Mutating an antibody against a Clostridiales RNA-binding protein

The target was an RNA-binding protein from a Clostridiales bacterium, possibly just one domain of it. The binder was an antibody Fv, with residues numbered sequentially along each of its heavy and light chains.

Target sequence: MRTIEVGDVVRSTQGRDRGRCFFVLEADARRVTLADGKLRKLASPKRKNRRHVTFVLRPDCPVRDKVLQGRLPIDAEVRKSLAALLAAGDAEG

Starting antibody: VH: EVQLVQSGAEVKKPGSSVKVSCKASGGSFINSGFNWVRQAPGQGLEWMGGIVIILGKTNYAQKFQGRVTITADESTSTAYMELSSLRSEDTAVYFCARLLSSEDGDIGIWGQGTMVTVSS VL: QSVLTQPPSASGTPGLRVTISCSGSSSIIGRYSINWYQHLPGTAPKLLIHSNNIRPSGVPDRFSGSKSGTSASLAISGLQSEDEADYYCAAEHQLEVIMVFGGGTKLTVL

Predicted structure:
């Protein structure tokens, strides 16, 4: 089982977010801060216990690059990146 | 494209407060933020604090904690920095600088600076 | 919080290369984006490098940045007389809303 880090994509296993995927914006020893640019926008991200998420992938994408450098992405690019990473055909123009 | 225009120079007495404005034009105000940086005569650049609008988050350098307040008004696209209990050592040029944005072609946008002189 | 340390001065010969260092703790240099600014008195600082090594549009390619371990560097090749200025490194983390400047380096071109 892979340790979840900042910039990873994870899936929620608990609560009303169950089954949804998010980028990890921040992580400490016990918790992670999540956003998907849609249900959990950057203005109101969700803070969850680490044990309530599971690792999905460690993407090679501009959103992860920004977050790892301490830069703030925007909701639109987070939505587009998640859509592209998780399914073909969710293009936005 | 993106421009930051600051309020004009001010002369203040010790013990008073100053509020410097930084009006942004162009770009997305909600997806931005601002750093406030000053330079006293003969000194280097000094970060005072910053705000990230979309996060609703502010933070201040420890040196200025309790004396500085940074705010933003989305309706006017204006950021503010207020420094209270002024002393002569606060005489400086105060700059606002826009945080980096992934959607901007122009990065590193600074206001023109505001001279604040604190004298009796 | 750790202070970023720069040499107070540097000098270089026109046409040659100069490097300005910026050192700090691994918790700052390793976690934060390093930016470099050129500052001429009476003007606003000018961003030369952001995100450790990215040059914004309009900055000549003779300016470059790098980061390794507990140190960051600004290199200026093909040194020109107009490069004479103060140079600052800064560490920035936008999600934590933190920024810190180094003490600055006065570059003399001669």
């Amino acid at each position: 089982m892979r340790t979840i880090e900042v910039g990873d994509v994870v899936r929620s296993t608990q609560g009303r977010d169950r089954g949804r995927c998010f980028f990890v914006l921040e992580a400490d020893a016990r918790r992670v801060t999540l956003a998907d640019g849609k249900l959990r926008k950057l203005a109101s991200p969700k803070r969850k216990n680490r044990r309530h998420v599971t690792f999905v992938l460690r993407p090679d994408c501009p959103v992860r690059d920004k977050v790892l450098q301490g830069r703030l992405p925007i909701d639109a690019e987070v939505r587009k990146s998640l859509a592209a990473l998780l399914a073909a055909g969710d293009a936005e123009g | 494209e993106v421009q930051l225009v600051q309020s004009g120079a001010e002369v203040k007495k010790p013990g008073s407060s100053v509020k410097v404005s930084c009006k942004a034009s162009g770009g997305s105000f909600i997806n931005s933020g601002f750093n406030w940086v000053r330079q006293a005569p003969g000194q280097g650049l000094e970060w005072m604090g910053g705000i990230v609008i979309i996060l609703g988050k502010t933070n201040y350098a420890q040196k200025f904690q309790g004396r500085v307040t940074i705010t933003a008004d989305e309706s006017t696209s204006t950021a503010y920095m207020e420094l209270s209990s002024l002393r002569s050592e606060d005489t400086a040029v105060y700059f606002c600088a826009r945080l980096l944005s992934s959607e901007d072609g122009d990065i590193g946008i600074w206001g023109q600076g505001t001279m604040v002189t604190v004298s009796s | 919080q750790s202070v970023l340390t720069q040499p107070p001065s540097a000098s270089g010969t026109p046409g040659l290369r100069v490097t300005i260092s910026c050192s700090g703790s691994s918790s700052i240099i390793g976690r934060y984006s390093i930016n470099w600014y050129q500052h001429l008195p009476g003007t606003a600082p000018k961003l030369l490098i952001h995100s450790n090594n990215i040059r914004p549009s309009g900055v000549p390619d003779r300016f470059s940045g790098s980061k390794s371990g507990t140190s960051a560097s600004l290199a200026i090749s093909g040194l020109q007389s107009e490069d004479e200025a103060d140079y600052y490194c800064a560490a920035e983390h936008q999600l934590e809303v933190i920024m810190v400047f180094g003490g600055g380096t006065k570059l003399t071109v001669l």

The site centered on a target loop running from Gly70 to Ile74, between a helix carrying Lys66 to Gln69 and another carrying Glu77 and Lys80. Nearby lay Leu25 and Glu26 on a strand, and Leu42 and Ala43 on a second loop.

All structures and outcomes here were computed, not measured. Each variant was made from the best design so far and compared with it, beginning with a starting antibody that could not be placed reliably on the target.

1. With heavy S101D, the predicted grip on the target neither tightened nor loosened. The mutation put a negative charge in place of a small hydroxyl in CDR-H3. Neither version settled into a dependable pose, so there were no contacts to compare, and the starting design stayed.

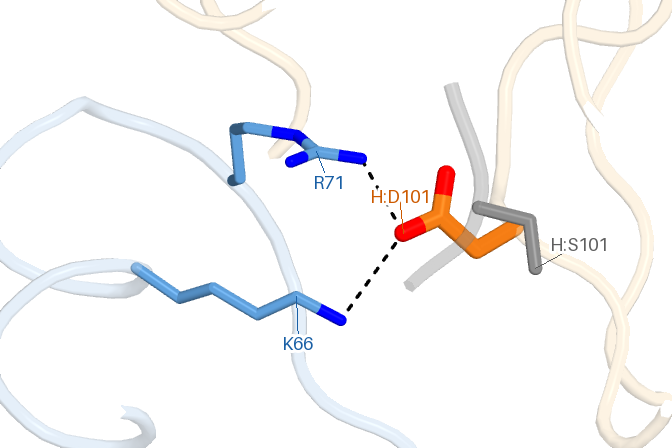
Heavy S101D with target Lys66 and Arg71, showing the old side chain in gray, the new one in orange and the target's residues in blue. The close-ups each come from a single predicted structure, whose polar contacts are dashed; the description keeps to bonds found in a majority of the models.

2. Heavy L55P left predicted affinity diminished. Proline removes a backbone NH and restricts a loop's shape, which may have suited CDR-H2 poorly. The pose was uncertain both before and after, so contacts offered no explanation, and Leu55 was kept.

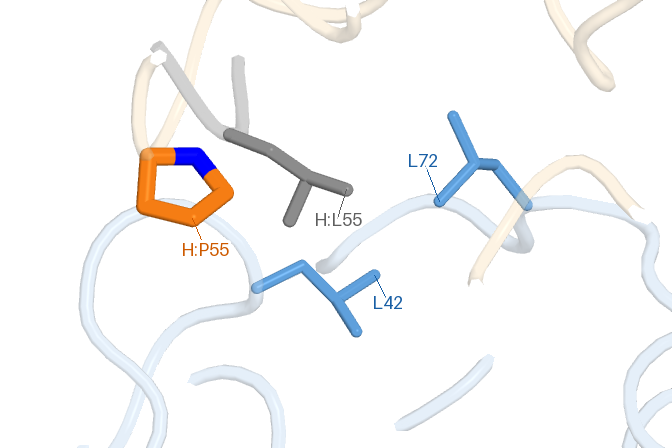
Heavy L55P with target Leu42 and Leu72.

3. Light H93Y/L95F was expected to improve binding. A well-defined pose now emerged, with both new CDR-L3 rings against the target. Tyr93 lay over target Gly70, while Phe95 nestled among Leu25, Glu26, Val67, Gly70, Arg71 and Leu72. A phenyl ring offers a broad nonpolar face that plausibly suited this largely greasy patch, although the credit could not be divided between the two mutations. Both were carried forward.

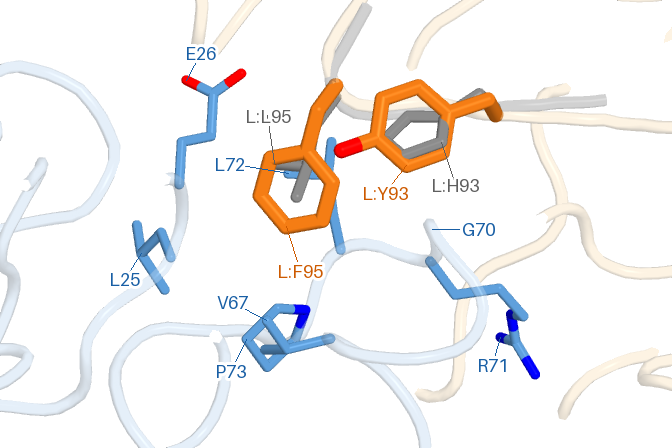
Light H93Y/L95F with target Leu25, Glu26, Val67 and Gly70 to Pro73.

4. Introducing light Y32N/E92F sharply lowered predicted affinity. Tyr32 in CDR-L1 and Glu92 in CDR-L3 had each only grazed target Gln69, yet without them the antibody could no longer be placed with confidence. Losing a ring at one position or trading a charge for a bulky hydrophobe at the other might have disturbed the loops. Both mutations were dropped.

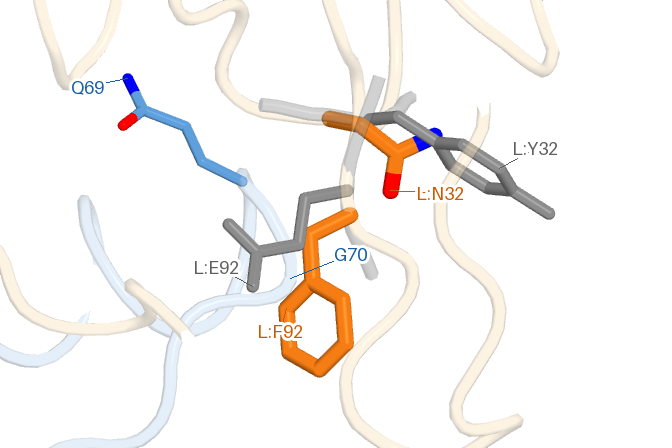
Light Y32N/E92F with target Gln69 and Gly70, the variant laid onto the earlier design's pose.

5. The modelled grip loosened with heavy I54N. Ile54 in CDR-H2 had brushed target Leu42, Ala43 and Leu72, whereas asparagine reached only Ala43. Light Ser33 gained contact with target Arg71, but heavy Leu100 lost its own, and light Phe95 came away from Leu25. A polar amide was probably a poor partner for these nonpolar neighbors, so Ile54 stayed.

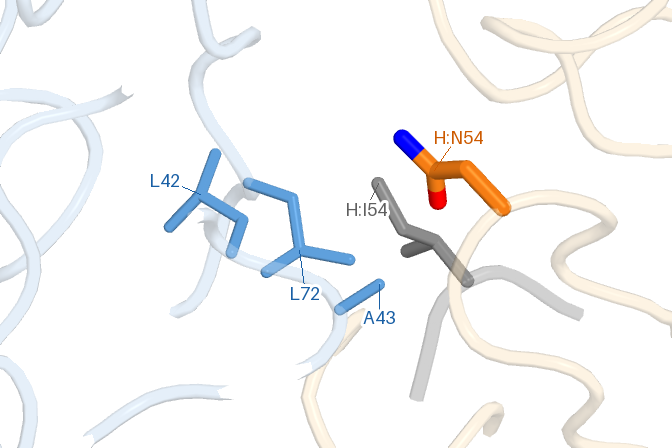
Heavy I54N with target Leu42, Ala43 and Leu72.

6. For light N52A, predicted affinity was greatly improved. This CDR-L2 position made only glancing contact with target Gln69 as either residue, so its own contacts did not explain the gain. The differences appeared in CDR-L1, where light Arg31 formed a backbone-to-backbone hydrogen bond with target Gly70 and light Ser33 settled against Arg71. The smaller side chain may have let that neighboring loop seat better. The variant became the best design so far.

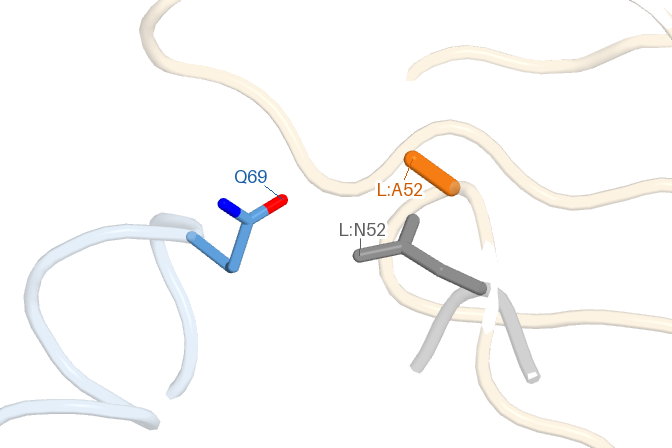
Light N52A with target Gln69.

7. Heavy L55I with light Q94S was expected to weaken binding severely. Heavy Ile55 kept leucine's contact with target Leu72 and added Leu42 and Ala43. In CDR-L3, Ser94 preserved the backbone hydrogen bond to Gly70 and the contact with Arg71, but lost both glutamine's packing against Leu72 and its hydrogen bond to that residue's backbone. Serine's short reach was the more obvious suspect, though neither mutation was tested alone. Neither was kept.

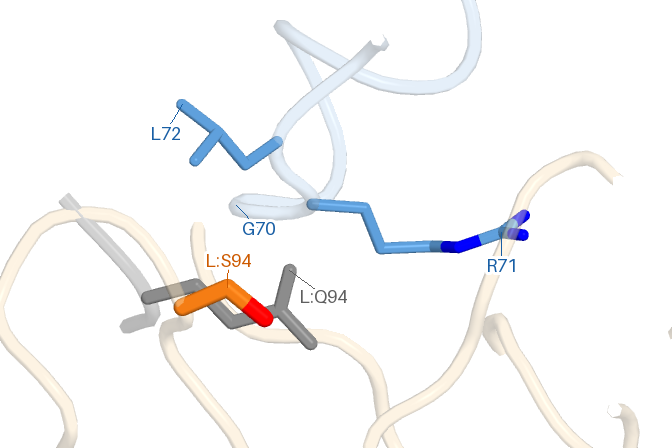
Light Q94S with target Gly70, Arg71 and Leu72.

8. Introducing heavy L55K lowered predicted affinity. Lysine still rested against target Leu72, as leucine had, and new contacts even appeared between heavy Val52 and Leu72 and between heavy Ser102 and Ile74. The contacts therefore did not account for the decline. Placing a charge beside a hydrophobic residue may have carried a cost, and leucine was retained.

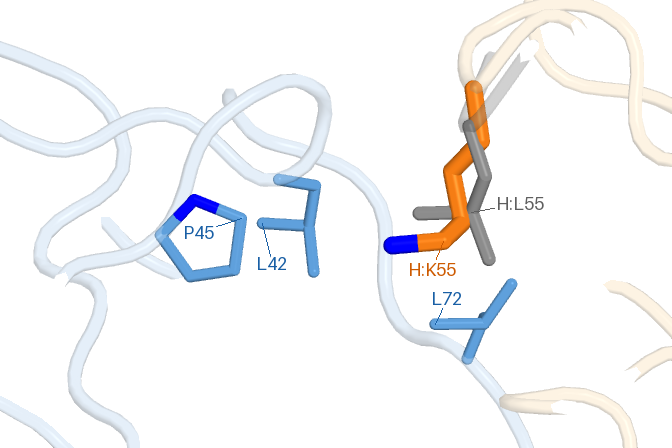
Heavy L55K with target Leu42, Pro45 and Leu72.

9. Heavy S101D, tried again on the updated design, loosened the predicted grip. Ser101 had made no consistent contact. Aspartate came within reach of target Lys66 and Arg71, but touched them only faintly and formed no salt bridge. Meanwhile light Gln94 lost its packing against Leu72, and light Phe95 slipped off Glu26. Opposite charges nearby apparently did not make up for the shift at CDR-L3, and Ser101 stayed.

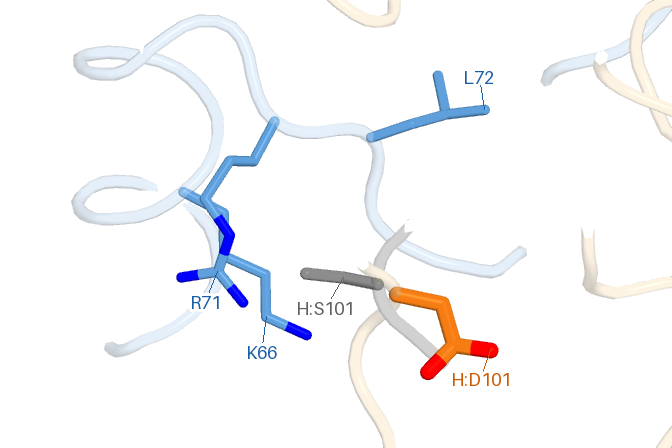
Heavy S101D with target Lys66, Arg71 and Leu72.

10. With light Y32N alone, predicted affinity fell steeply. Tyrosine had only skimmed target Gln69, and asparagine likewise skimmed Leu68 and Gln69. Its neighbors changed more: light Arg31 and Ser33 lost their backbone hydrogen bonds to target Gly70 and Gln69, respectively. Heavy Asn31 also left Ile74, while light Ser51 gained a hydrogen bond to Gln69. The ring probably helped hold CDR-L1 in shape, which would also fit variant 4. Tyr32 was kept.

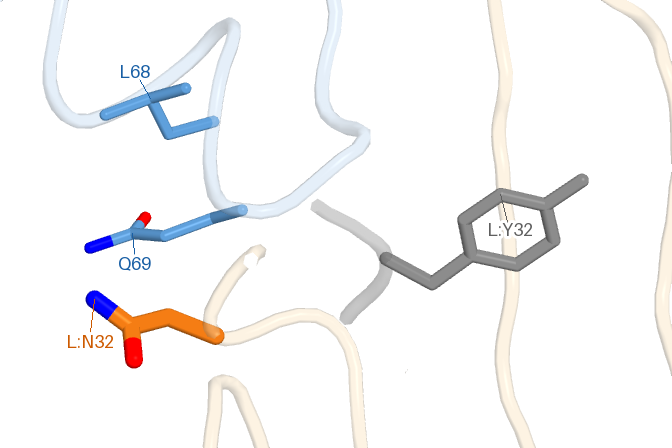
Light Y32N with target Leu68 and Gln69, the old binder laid onto the new pose.

11. Heavy N31I/E103Y was expected to weaken binding greatly. In CDR-H1, Ile31 made less contact with target Ile74 than asparagine had, despite being more hydrophobic. In CDR-H3, Tyr103 lay against Ile74 as glutamate had. Heavy Ser101 gained a backbone hydrogen bond to target Arg71, and Ser102 gained them to Lys66 and Arg71. However, light Arg31 lost its bond to Gly70 and light Ser33 came off Arg71. The heavy chain's gains seemed to come at the light chain's expense, though neither mutation could be singled out. The pair was discarded.

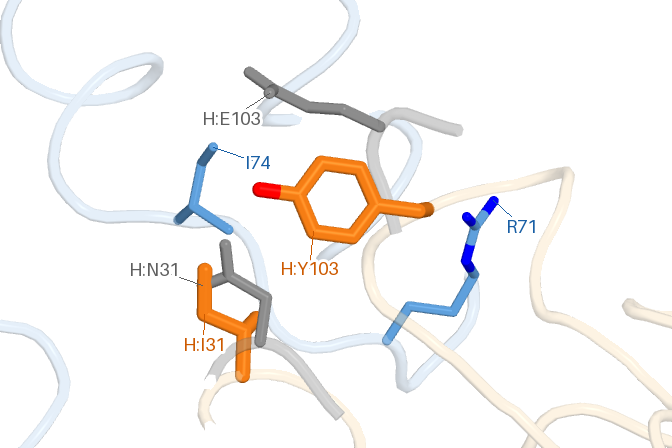
Heavy N31I/E103Y with target Arg71 and Ile74, the old binder laid onto the new pose.

12. Introducing light F95Y lowered predicted affinity drastically. Tyrosine kept phenylalanine's contacts with target Glu26 and Leu72 but lost Leu25, Val67, Gly70 and Arg71. The two residues differ only by a hydroxyl, which adds length and needs a hydrogen-bonding partner when buried. That likely kept the ring from settling into a snug, nonpolar spot, and Phe95 remained.

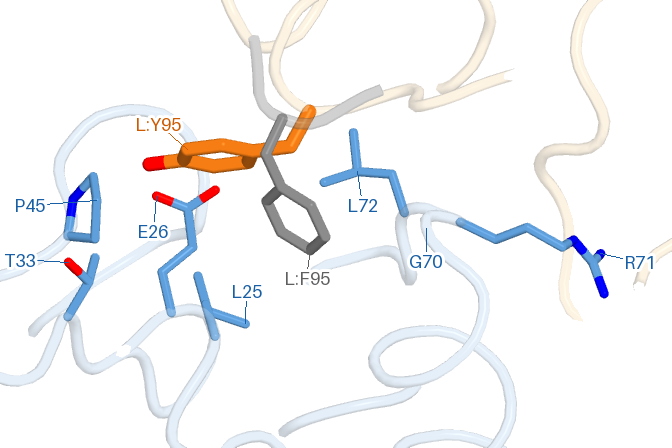
Light F95Y with target Leu25, Glu26, Thr33, Pro45, Gly70, Arg71 and Leu72.

13. The computed grip slackened with light H50Q. At this framework position, glutamine pressed against target Arg71, which histidine had only brushed. Yet the backbone hydrogen bond between light Arg31 and target Gly70 disappeared again, suggesting that the closer local contact had cost CDR-L1 its fit. His50 stayed.

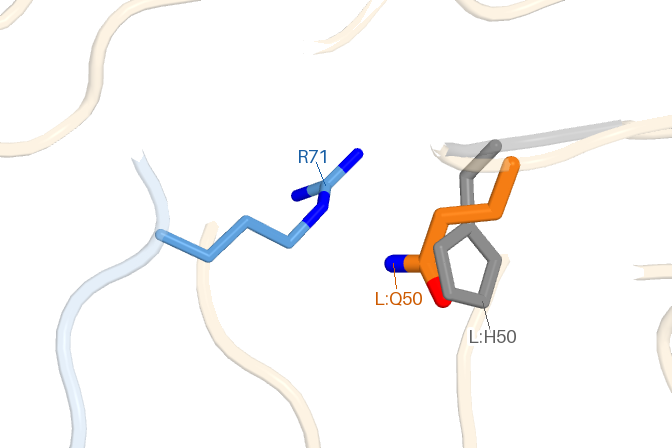
Light H50Q with target Arg71.

14. For heavy L99W, predicted affinity improved. Leu99 in CDR-H3 had made no lasting contact, but the larger tryptophan reached target Leu72 and gave it a broad hydrophobic surface to lean on. Further along the loop, heavy Ser101 gained hydrogen bonds to target Lys66 and the Leu72 backbone, and the backbone of heavy Ser102 bonded to Lys66. The ring may have both filled a gap and positioned the loop. This became the best design so far.

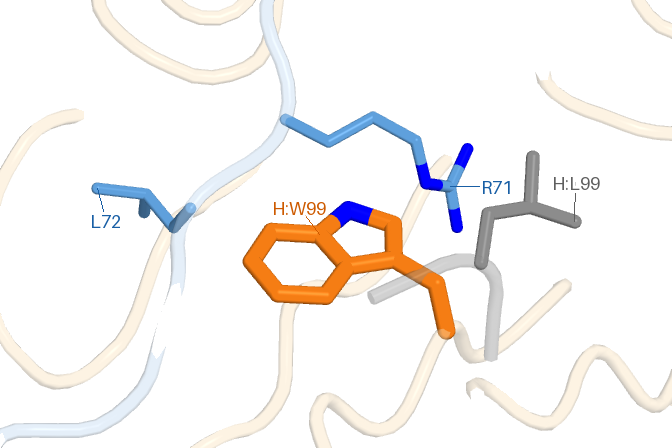
Heavy L99W with target Arg71 and Leu72.

15. Light S33V was expected to weaken binding. Valine preserved serine's backbone hydrogen bond with target Gln69 and its packing against Arg71 but, lacking a hydroxyl, gave up the hydrogen bond to Arg71. Light Ser51 picked up a bond to that arginine while losing contact with Gln69. Light His50 also left Arg71, and light Lys67 lost its hydrogen bond to Gln69. A small polar residue seemed the better fit in this network, so Ser33 was kept.

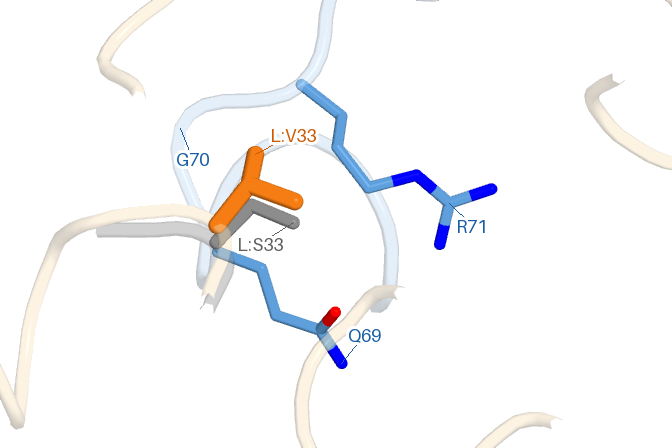
Light S33V with target Gln69, Gly70 and Arg71.

16. Introducing light E92D kept predicted affinity about the same. By now Glu92 formed a salt bridge with target Arg71, which the shorter aspartate gave up for a faint touch on Gln69. That bridge was apparently dispensable, perhaps because Arg71 had other partners. With nothing gained, Glu92 stayed.

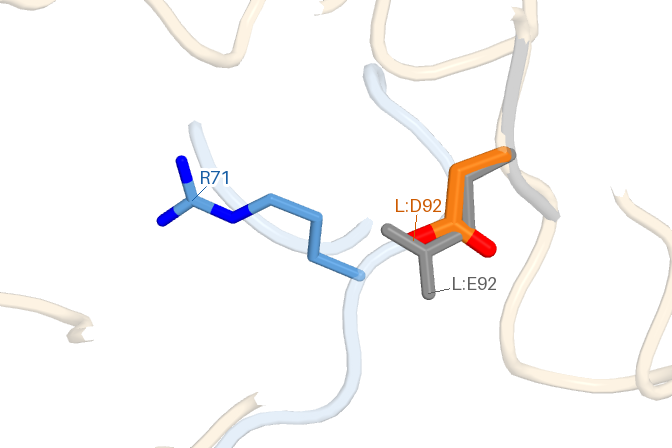
Light E92D with target Arg71.

17. With heavy E103R, the predicted grip hardly changed. Glu103 had lain against target Ile74, Glu77 and Lys80, forming a salt bridge with the lysine. Arginine kept the Ile74 and Glu77 contacts but put a positive charge near Lys80. Tolerance of a charge reversal suggested that the bridge contributed little, as is common where water can screen the charges. The mutation was not adopted.

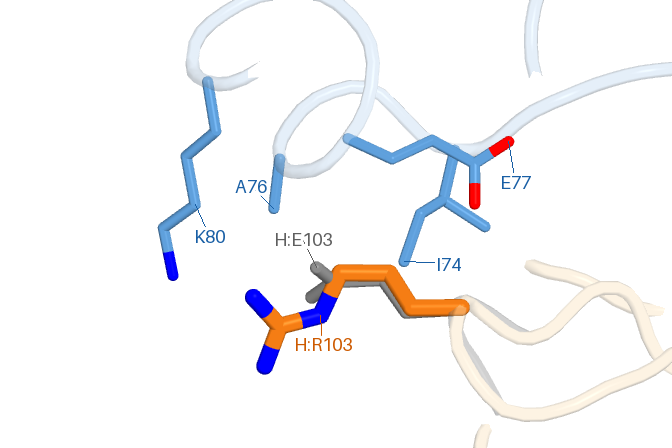
Heavy E103R with target Ile74, Ala76, Glu77 and Lys80.

18. For heavy E103P, predicted affinity was retained. Proline also lost glutamate's contact and salt bridge with target Lys80 while staying against Ile74 and Glu77. Acidic, basic and uncharged residues had now fared alike here, implying that the shared packing mattered more than charge. Glu103 remained.

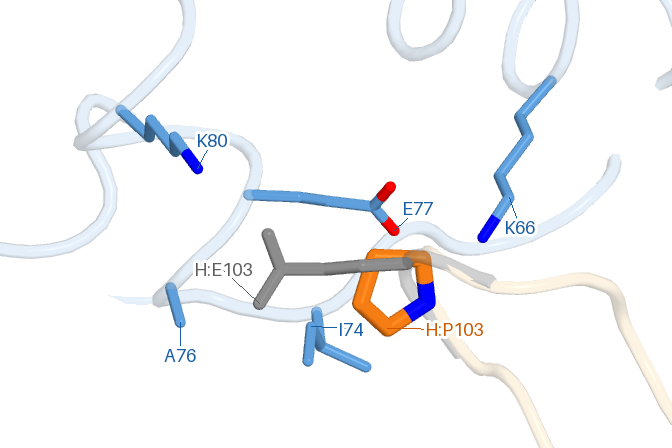
Heavy E103P with target Lys66, Ile74, Ala76, Glu77 and Lys80.

The best design overall was variant 14, which combined light H93Y/L95F, light N52A and heavy L99W. It had a confidently modelled interface and was predicted to bind far better than the starting antibody.

Final antibody: VH: EVQLVQSGAEVKKPGSSVKVSCKASGGSFINSGFNWVRQAPGQGLEWMGGIVIILGKTNYAQKFQGRVTITADESTSTAYMELSSLRSEDTAVYFCARWLSSEDGDIGIWGQGTMVTVSS VL: QSVLTQPPSASGTPGLRVTISCSGSSSIIGRYSINWYQHLPGTAPKLLIHSANIRPSGVPDRFSGSKSGTSASLAISGLQSEDEADYYCAAEYQFEVIMVFGGGTKLTVL

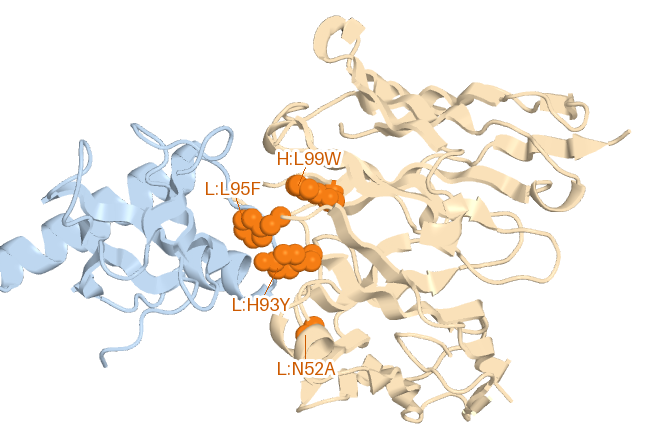
The whole final complex, with the target in pale blue, the binder in pale orange and side chains that differ from the start as orange spheres.

For this target, the predictions favored a binder that enclosed the loop around Gly70, Arg71 and Leu72 with nonpolar side chains and hydrogen bonds to its backbone. That meant phenylalanine at light 95 for the patch formed by target Leu25, Val67 and Leu72, tryptophan at heavy 99 against Leu72, and hydrophobic residues at heavy 54 and 55. In the final model, light Tyr93 covered Gly70 and hydrogen-bonded to Glu26, while light Gln94 reached the Leu72 backbone, though neither was tested in isolation.

The predictions also favored keeping light Arg31 and Ser33 bonded to the backbone of target Gly70 and Gln69. Tyrosine at light 32, histidine at light 50 and a small alanine at light 52 appeared to support that arrangement indirectly. Serine suited light 33 beside target Arg71, and heavy 101 beside Lys66.

Charge pairing seemed less important. The salt bridges from light Glu92 and heavy Glu103 could each be lost with little predicted effect, while those from heavy Asp106 to target Lys66 and Arg71 went untested. The changes to avoid, by these predictions, were a hydroxyl on the ring at light 95, asparagine at light 32 or heavy 54, proline or lysine at heavy 55, aspartate at heavy 101, and any new contact that came at the cost of CDR-L1's hold on the target backbone.